Student: The target is a bacterial lipoyl-binding domain-containing protein: MATDILLPKIGFSMTEAQIAEWLAEDGAQVEEGQPLYLLEADKSANEVESPASGTLRIIAQPGETYEVGTVLGTIE

The starting nanobody, numbered sequentially along its chain, is: QLQLVESGGGLVQAGGSMRLSCAASGSIRDVGTGWHRQAPGKQRELVAAIIIGVTQYDDSVKGRFTISRDNTKNTVYLQMNSLKVEDTAVYYCARLDVATLEPDYWGQGTQVTVSS

A model of the two together, with the target as the first chain:
Amino acid sequence: MATDILLPKIGFSMTEAQIAEWLAEDGAQVEEGQPLYLLEADKSANEVESPASGTLRIIAQPGETYEVGTVLGTIE
Amino acid sequence: QLQLVESGGGLVQAGGSMRLSCAASGSIRDVGTGWHRQAPGKQRELVAAIIIGVTQYDDSVKGRFTISRDNTKNTVYLQMNSLKVEDTAVYYCARLDVATLEPDYWGQGTQVTVSS
């Protein structure tokens, strides 16, 4: 089964955040704990890790803002 | 089923240091893990969290407490420095939903007592 990459609540009052960039290519093999994307929230950029090992499928686009809990991609 | 077991609490003098451990029976990399504390007569409050590699702290402990993770042992630590009497509480490890920060599983708690 695929693992969903959910936009995490990384600030106590955070409701949305922007994807600044992905740190791996669509279709790449990624490992659990590997830095996967930069998430920009409240003027801070945060490196978020991959939640699983597998093939990355990117859904969310850099420069776009998404609500917390949005599926940003999957690890297959 | 997940189990979270806290250890490391006890009695410490004000200004001292203590490290708490939270051992998990399974992987905790893909979830959030938080340390909450509950002082007598108060509500349980989140003081530190690690969410998929990103750390957060309540303002009251920022600069004094450090949360860290050892993925090879499925263990999360809370290093507490410059302890104050106000830090006296039962400290609980909890699994946190990454999208809401709501705890969905709690450990048993470990008592930390800071004496002046």

Tutor: All structures and outcomes here are computed predictions, with no laboratory measurement behind them.

Student: The binder's Val98 makes a backbone-to-backbone hydrogen bond with target Lys9. After mutating valine 98 to alanine, does it bind more or less avidly?

Tutor: Less avidly, the prediction suggests, so the starting design remains the incumbent, our best so far. The mutant cannot be placed reliably. Alanine could make the same backbone bond, so that contact does not explain the loss.

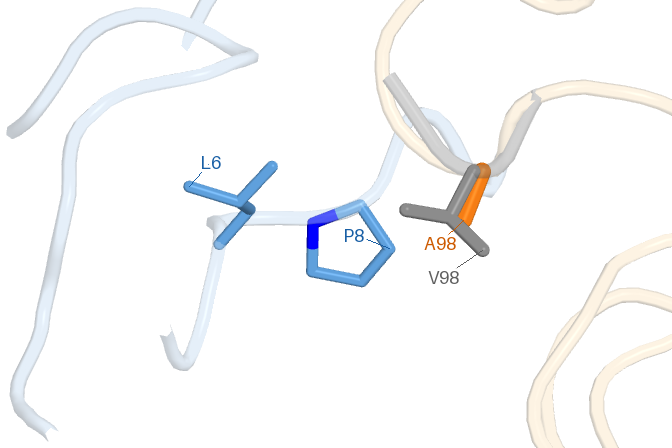
Valine 98 to alanine is shown near target Leu6 and Pro8, with the old side chain gray, the new orange and target residues blue. Throughout, dashed lines are the polar contacts of just the one model drawn; some don't hold up in repeat predictions, and the text doesn't count them.

Student: Binder Ile52 rests against target Pro8, Val48 and Glu49, bonding backbone to backbone with Glu49. Is isoleucine 52 to phenylalanine expected to increase affinity?

Tutor: Yes, a large increase is expected, and this becomes the incumbent. Phe52 keeps those contacts and reaches target Pro51, which binder Asp30 releases, while binder Val54 gains target Val48. The ring probably covers this nonpolar patch more fully.

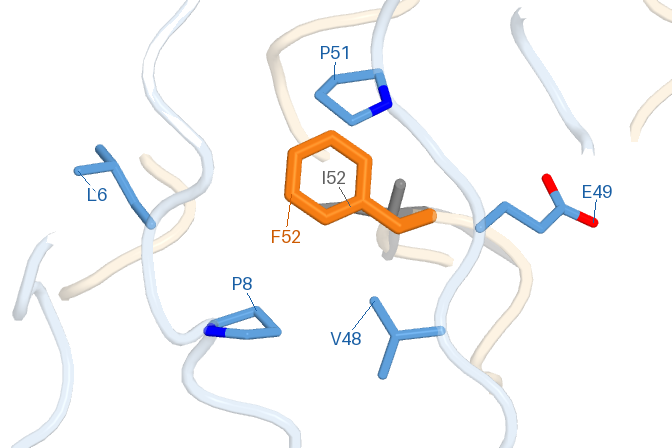
Isoleucine 52 to phenylalanine is shown with target Pro8, Val48, Glu49 and Pro51.

Student: Binder Ala99 only grazes target Lys9, Val68 and Gly69. Should alanine 99 to leucine keep, gain or lose binding?

Tutor: It is predicted to keep it, and the incumbent stays. Leu99 settles against target Leu6, Val68 and Gly69, but binder Val98 loses target Leu6, and Phe52 stops leaning on target Glu49. Gains and losses may cancel.

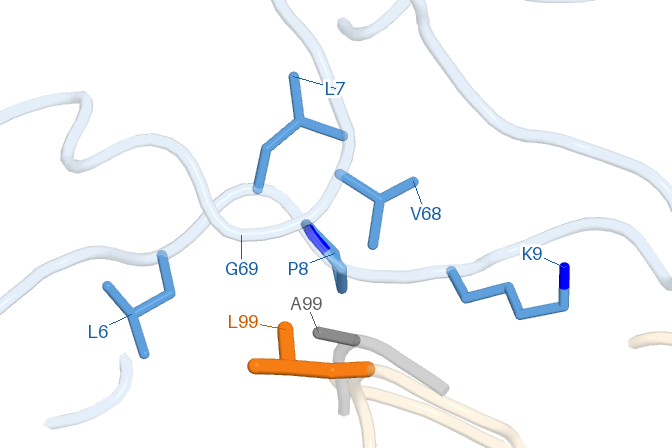
Alanine 99 to leucine is shown with target Leu6, Val68 and Gly69.

Student: Binder Val54 sits against target Ile10, Asn46 and Val48. Does valine 54 to methionine lose affinity?

Tutor: Yes, predicted affinity falls sharply, so valine stays. Methionine keeps those neighbors and adds target Pro8, so the contacts alone do not explain it. Perhaps a long, flexible chain fits here only with strain.

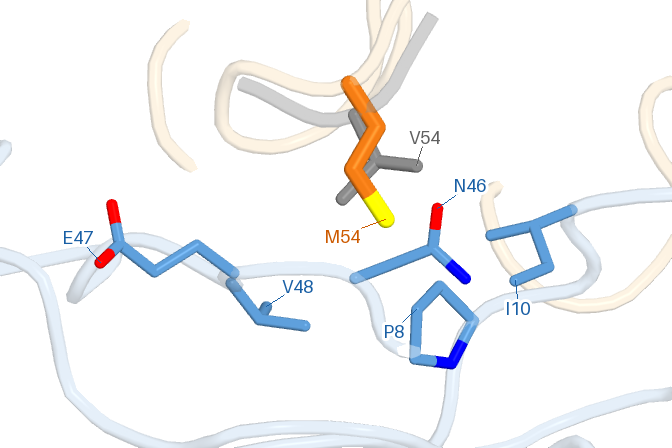
Valine 54 to methionine is shown with target Pro8, Ile10, Asn46 and Val48.

Student: At that same site, would valine 54 to asparagine bind better or worse than the incumbent?

Tutor: About the same in the prediction, so it is not adopted. Asn54 keeps target Ile10 and trades Asn46 and Val48 for a hydrogen bond to the target's Glu47 backbone, while binder Gln56 gains contact with target Gly11. A compact polar residue may repay lost packing with that bond.

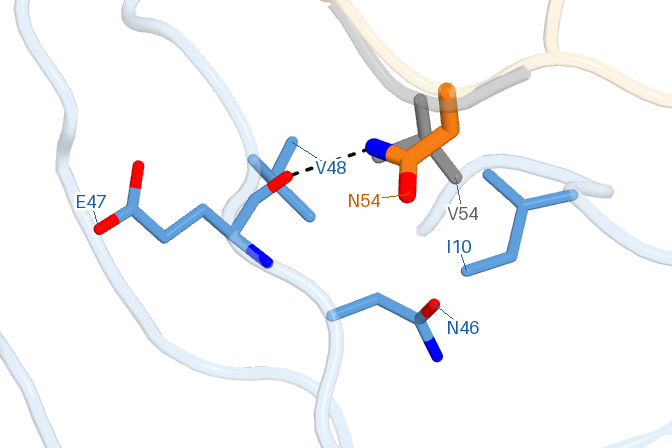
Valine 54 to asparagine is shown with target Ile10 and Glu47.

Student: Binder Phe52 covers target Pro8, Val48, Glu49 and Pro51. After phenylalanine 52 to tryptophan, is binding more or less avid?

Tutor: Apparently neither; modelled binding looks unchanged, and phenylalanine stays. Tryptophan keeps the contacts and adds target Leu6, while binder Gln56 loses target Phe12. The patch seems to accept a larger ring without rewarding it.

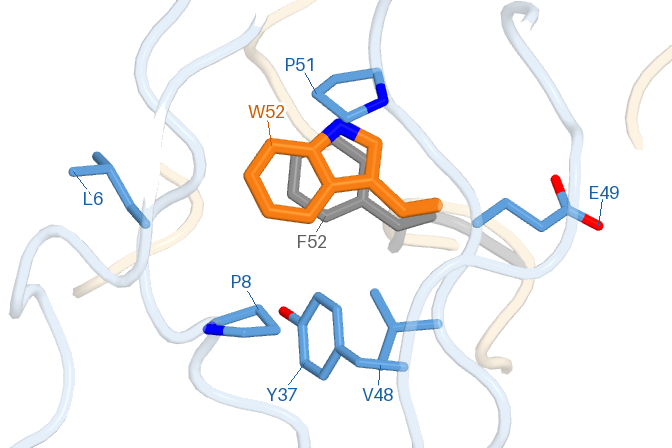
Phenylalanine 52 to tryptophan is shown with target Leu6, Pro8, Val48 and Pro51.

Student: Now combine phenylalanine 52 to tryptophan, on that patch, with valine 98 to arginine and alanine 99 to tyrosine. Val98 meets target Leu6 and Lys9, and Ala99 skims target Lys9, Val68 and Gly69. Is higher affinity expected?

Tutor: No; a large decrease is expected, with no dependable binding arrangement, so the incumbent stays. Tryptophan alone is tolerated, which suggests crowding by the bulky residues at 98 and 99, though neither is isolated.

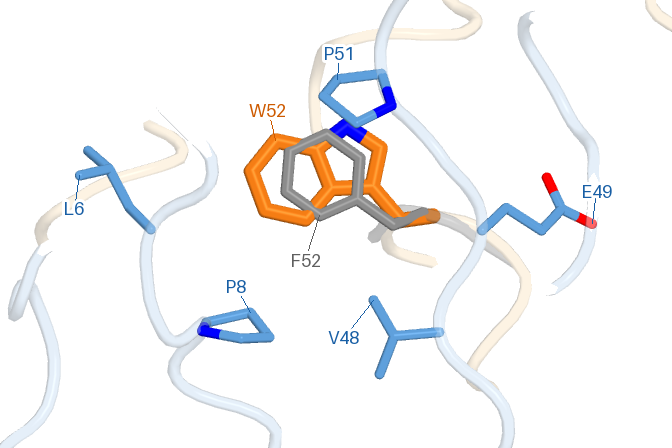
Phenylalanine 52 to tryptophan, from this combination, is shown with target Pro8, Val48 and Pro51.

Student: Take phenylalanine 52 to arginine, valine 54 to phenylalanine and aspartate 58 to tyrosine. Phe52 and Val54 share target Val48, and Asp58 brushes target Phe12. Is binding kept, gained or lost?

Tutor: Largely lost, by prediction, and nothing carries forward. No trustworthy complex emerges. Charge on a nonpolar patch or bulk at 54 could be responsible, but their effects cannot be separated.

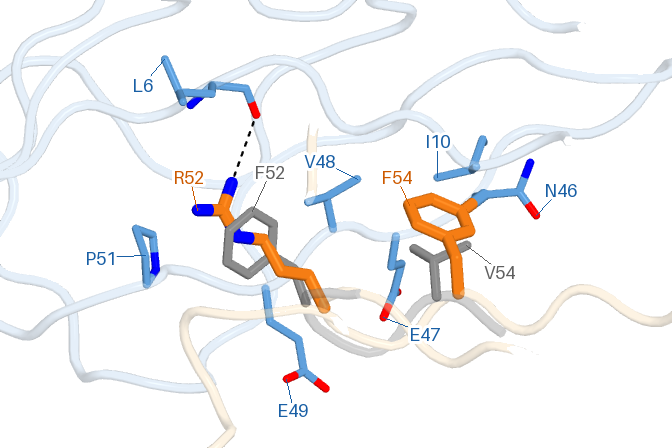
Phenylalanine 52 to arginine and valine 54 to phenylalanine are shown with target Ile10, Val48 and Pro51.

Student: Does valine 54 to lysine, beside target Ile10, Asn46 and Val48, lose affinity?

Tutor: Yes, computed affinity drops steeply, and valine stays. The binder's placement becomes uncertain. With methionine also costly and asparagine tolerated, length looks more troublesome than polarity, although charge may add a penalty.

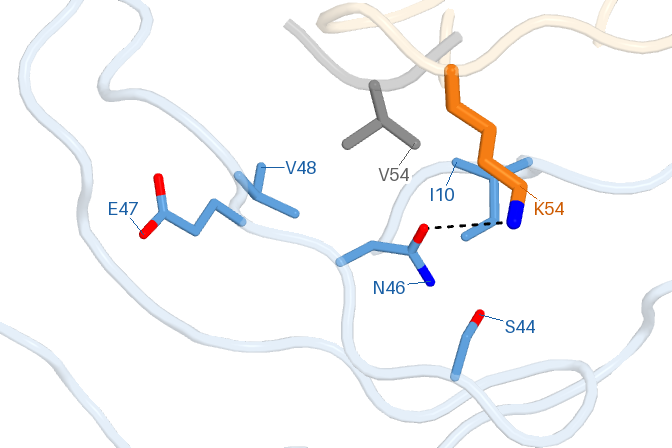
Valine 54 to lysine is shown with target Ile10, Asn46 and Val48.

Student: Consider isoleucine 51 to valine, threonine 55 to alanine and alanine 99 to leucine. Ile51 grazes target Pro8 and Lys9, Thr55 has no lasting contact, and Ala99 skims target Lys9, Val68 and Gly69. Better or worse than the incumbent?

Tutor: Better, as modelled, and all three carry forward. Leu99 lies against target Leu6, Val68 and Gly69, while binder Val98 gives up Leu6. Positions 51 and 55 gain no contacts. Since leucine alone is neutral, the other mutations may help the binder settle, but none earns individual credit.

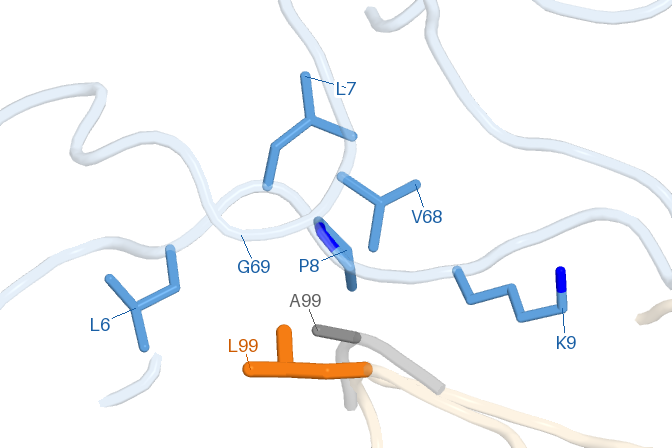
Alanine 99 to leucine, from this combination, is shown with target Leu6, Val68 and Gly69.

Student: Binder Phe52 now covers target Pro8, Val48 and Pro51, and binder Tyr57 brushes target Phe12. After phenylalanine 52 to glutamate and tyrosine 57 to proline, is binding more or less avid?

Tutor: Much less avid in the prediction, so the incumbent holds. Glu52 keeps the backbone bond but loses target Pro51, and binder Gln56 loses its bond to the target's Lys9 backbone. A carboxylate probably suits this patch poorly, and proline may distort the strand beside Gln56.

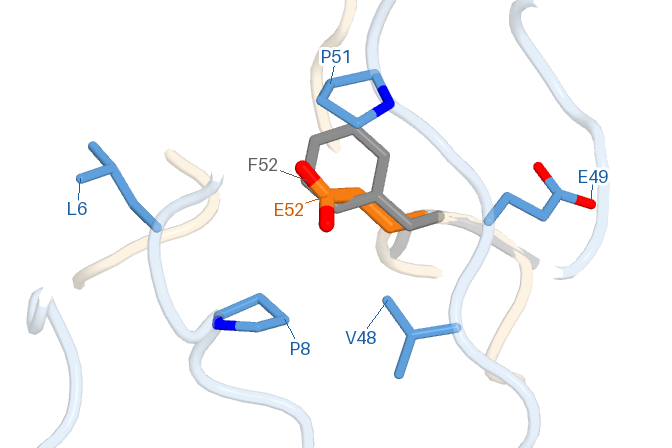
Phenylalanine 52 to glutamate is shown with target Pro8, Val48, Glu49 and Pro51.

Student: Binder Asp58 just reaches target Phe12, and Val98 bonds to target Lys9. Are aspartate 58 to asparagine and valine 98 to threonine expected to increase affinity?

Tutor: No change is expected, and neither is kept. Both contacts persist. Threonine branches like valine, whereas alanine does not, so shape at 98 may help hold the backbone in position.

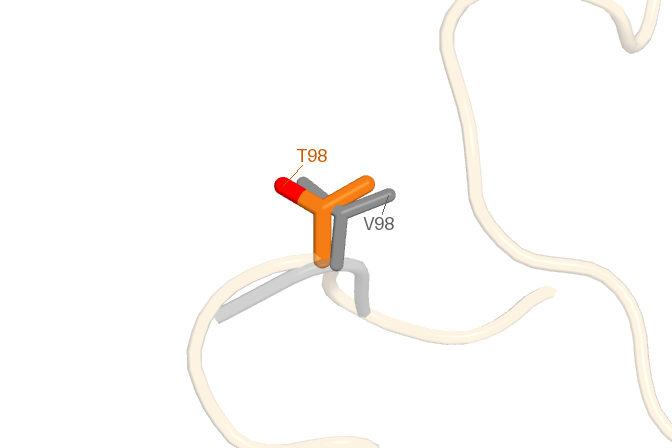
Valine 98 to threonine is shown, with no target residue close enough to draw.

Student: Binder Arg29 touches target Glu32, and Gly53 grazes target Glu49. With arginine 29 to lysine and glycine 53 to arginine, is binding kept, gained or lost?

Tutor: A large loss is predicted, so the incumbent stands. The mutant finds no convincing placement. Glycine may permit a tight turn or close approach between binder Phe52 and Val54, though this pair does not isolate it.

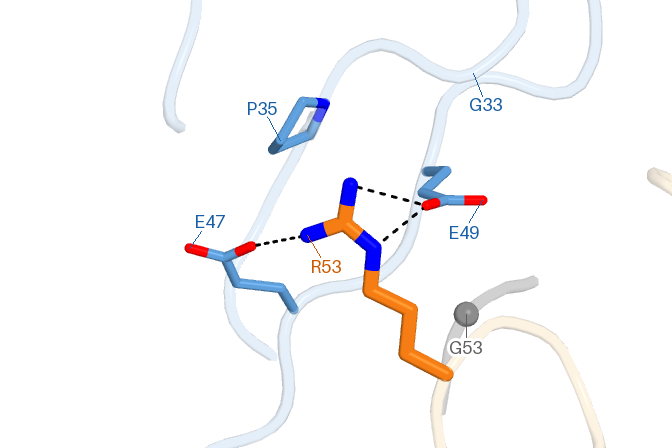
Glycine 53 to arginine is shown with target Gly33, Pro35, Glu47 and Glu49.

Student: Binder Asp30 has only glancing contact with target Glu32. Does aspartate 30 to isoleucine lose affinity?

Tutor: No, it gains predicted affinity and becomes the incumbent. Ile30 has no persistent target contact, so packing against the target does not explain it. Removing a negative charge near Glu32 may relieve repulsion.

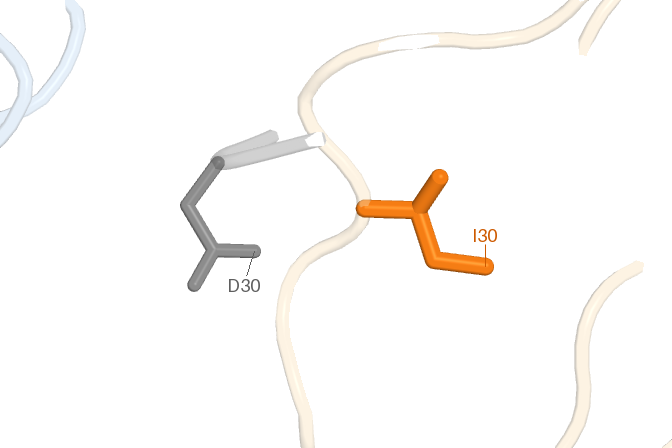
Aspartate 30 to isoleucine is shown with the old binder laid onto the new pose and no target residue close enough to draw.

Student: Binder Arg29 forms a salt bridge with target Glu32, and Thr100 skims target Lys9. Would arginine 29 to aspartate with threonine 100 to aspartate bind better or worse?

Tutor: Neither; predicted binding is about the same, and the incumbent stays. Asp29 lets go of the target, Asp100 still skims Lys9, and binder Val51 gains target Ile10. The salt bridge seems dispensable, unless the other changes compensate.

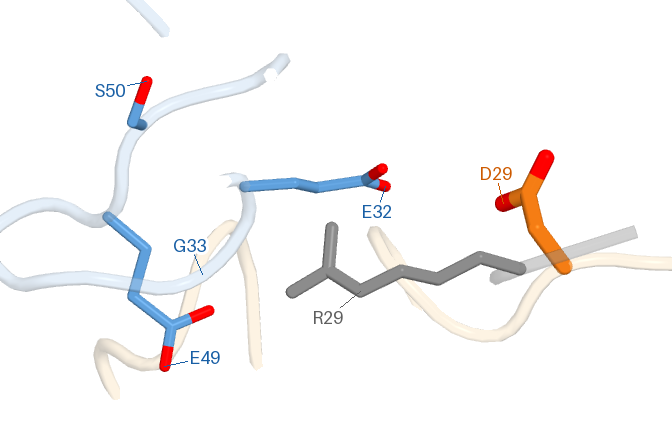
Arginine 29 to aspartate is shown with target Glu32 and Glu49.

Student: Take glycine 53 to isoleucine, valine 54 to isoleucine and leucine 99 to glutamine. Gly53 grazes target Glu49, Val54 meets target Ile10, Asn46 and Val48, and Leu99 covers target Leu6, Val68 and Gly69. Is binding more or less avid?

Tutor: Far less avid, as computed, so none is kept. Without a reliable complex, the cause is uncertain. Added bulk may crowd 53 and 54, and glutamine may suit leucine's nonpolar neighbors poorly.

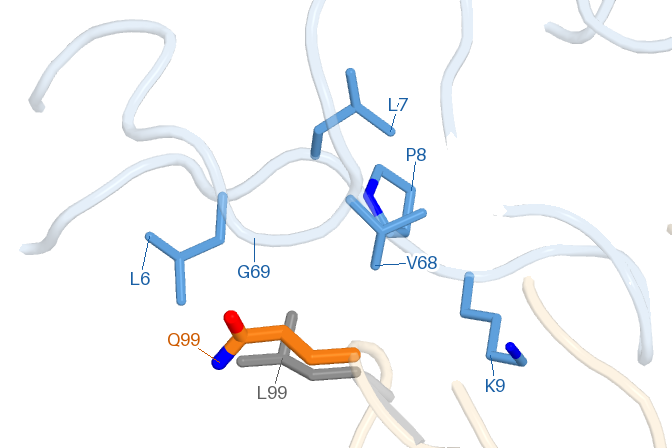
Leucine 99 to glutamine is shown with target Leu6, Val68 and Gly69.

Student: What about phenylalanine 52 to tyrosine, tyrosine 57 to phenylalanine and leucine 101 to phenylalanine? Phe52 covers target Pro8, Val48 and Pro51, Tyr57 brushes target Phe12, and Leu101 rests on target Lys9 and Phe12. Is an affinity increase expected?

Tutor: No; a large decrease is expected, and the incumbent remains. Positions 52 and 57 keep their contacts, and Phe101 adds target Ile10 and Gly11, so the contacts offer no explanation. Burying a hydroxyl at 52 or crowding at 101 are possibilities.

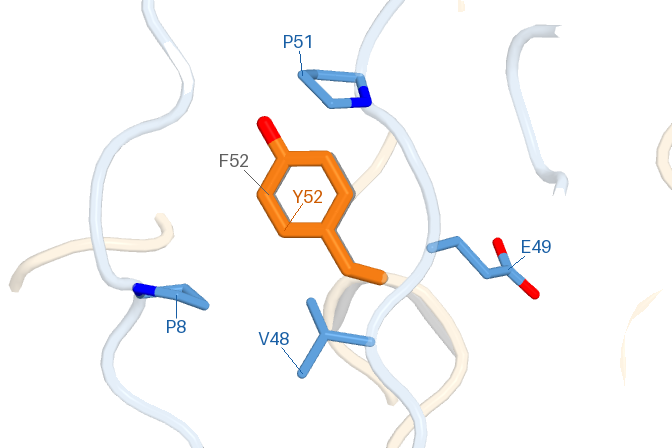
Phenylalanine 52 to tyrosine is shown with target Pro8, Val48, Glu49 and Pro51.

Student: Consider phenylalanine 52 to leucine, glutamine 56 to lysine and leucine 99 to serine. Phe52 and Leu99 cover their nonpolar patches, while Gln56 bonds to the backbone of target Lys9 and Gly11 and lies along Ile10 to Phe12. Is binding kept, gained or lost?

Tutor: A heavy loss is predicted, leaving the incumbent in place. The binder shifts, and its Arg69 loses a salt bridge with target Glu49. Lys56 keeps target Ile10 and pairs with target Asp42 but forfeits the backbone bonds. Ser99 hardly reaches the target, while Leu52 retains its contacts. The new salt bridge probably cannot repay the combined losses.

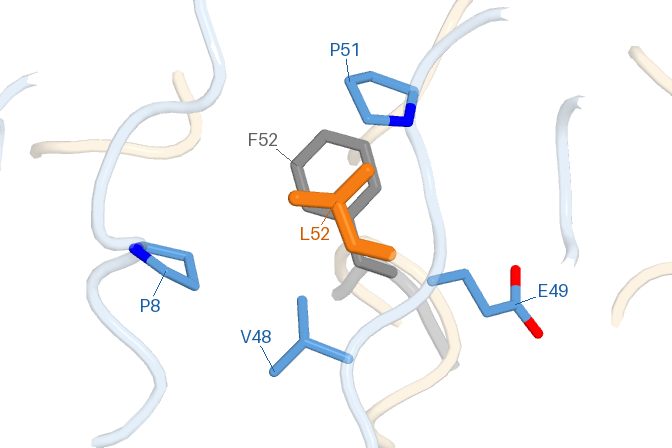
Phenylalanine 52 to leucine is shown with target Pro8, Val48, Glu49 and Pro51.

Student: Binder Ile28 and Val31 make no consistent target contact. Does isoleucine 28 to glycine with valine 31 to proline lose affinity?

Tutor: No, it gains affinity in the prediction, and both carry forward. Neither new residue holds the target, so contacts do not explain the gain. Glycine's freedom and proline's rigidity may favor a useful shape of the CDR1 loop.

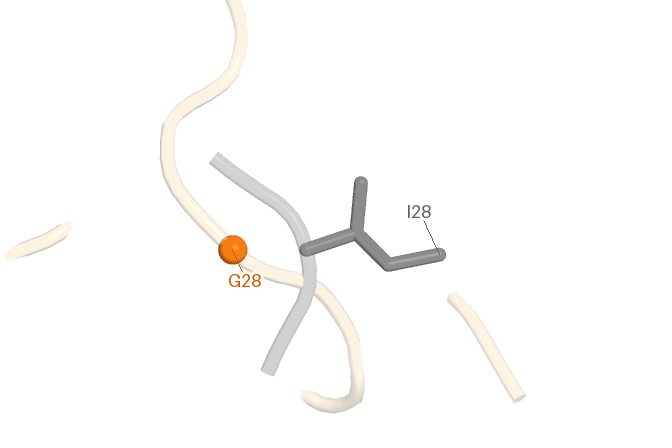
Isoleucine 28 to glycine is shown, with no target residue close enough to draw.

Student: Which design is best overall?

Tutor: That last mutant, predicted to bind far better than the start, with a confidently modelled interface. It carries Gly28, Ile30, Pro31, Val51, Phe52, Ala55 and Leu99: QLQLVESGGGLVQAGGSMRLSCAASGSGRIPGTGWHRQAPGKQRELVAAIVFGVAQYDDSVKGRFTISRDNTKNTVYLQMNSLKVEDTAVYYCARLDVLTLEPDYWGQGTQVTVSS

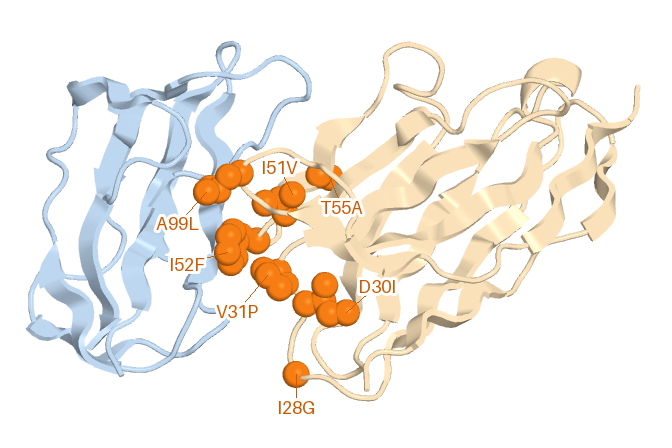
The final complex is shown with the target pale blue, the binder pale orange and side chains that differ from the start as orange spheres.

Student: What does this target want from a binder?

Tutor: The predictions favor an interface centered on the binder's CDR2 loop. Position 52 does best with phenylalanine, or equally tryptophan, over target Pro8, Val48 and Pro51, with its backbone bonded to target Glu49. Position 54 suits compact valine or asparagine beside target Ile10. Binder Gln56 supplies hydrogen bonds to the target's Lys9 and Gly11 backbone.

In CDR3, they favor branched valine or threonine at 98, bonded through the backbone to target Lys9. Leucine at 99 covers target Leu6, Val68 and Gly69, though it brings no predicted gain alone. Binder Leu46, Asp58 and Leu101 surround target Phe12. In CDR1, isoleucine at 30 and the glycine and proline pair at 28 and 31 are favored despite lacking steady contacts.

The predictions argue against long side chains at 54 and alanine at 98. Less certainly, because the evidence comes from combinations, they discourage charge at 52 and replacing Gly53 or Gln56. They favor side chains that fit each patch, and extra contacts alone do not promise stronger predicted binding.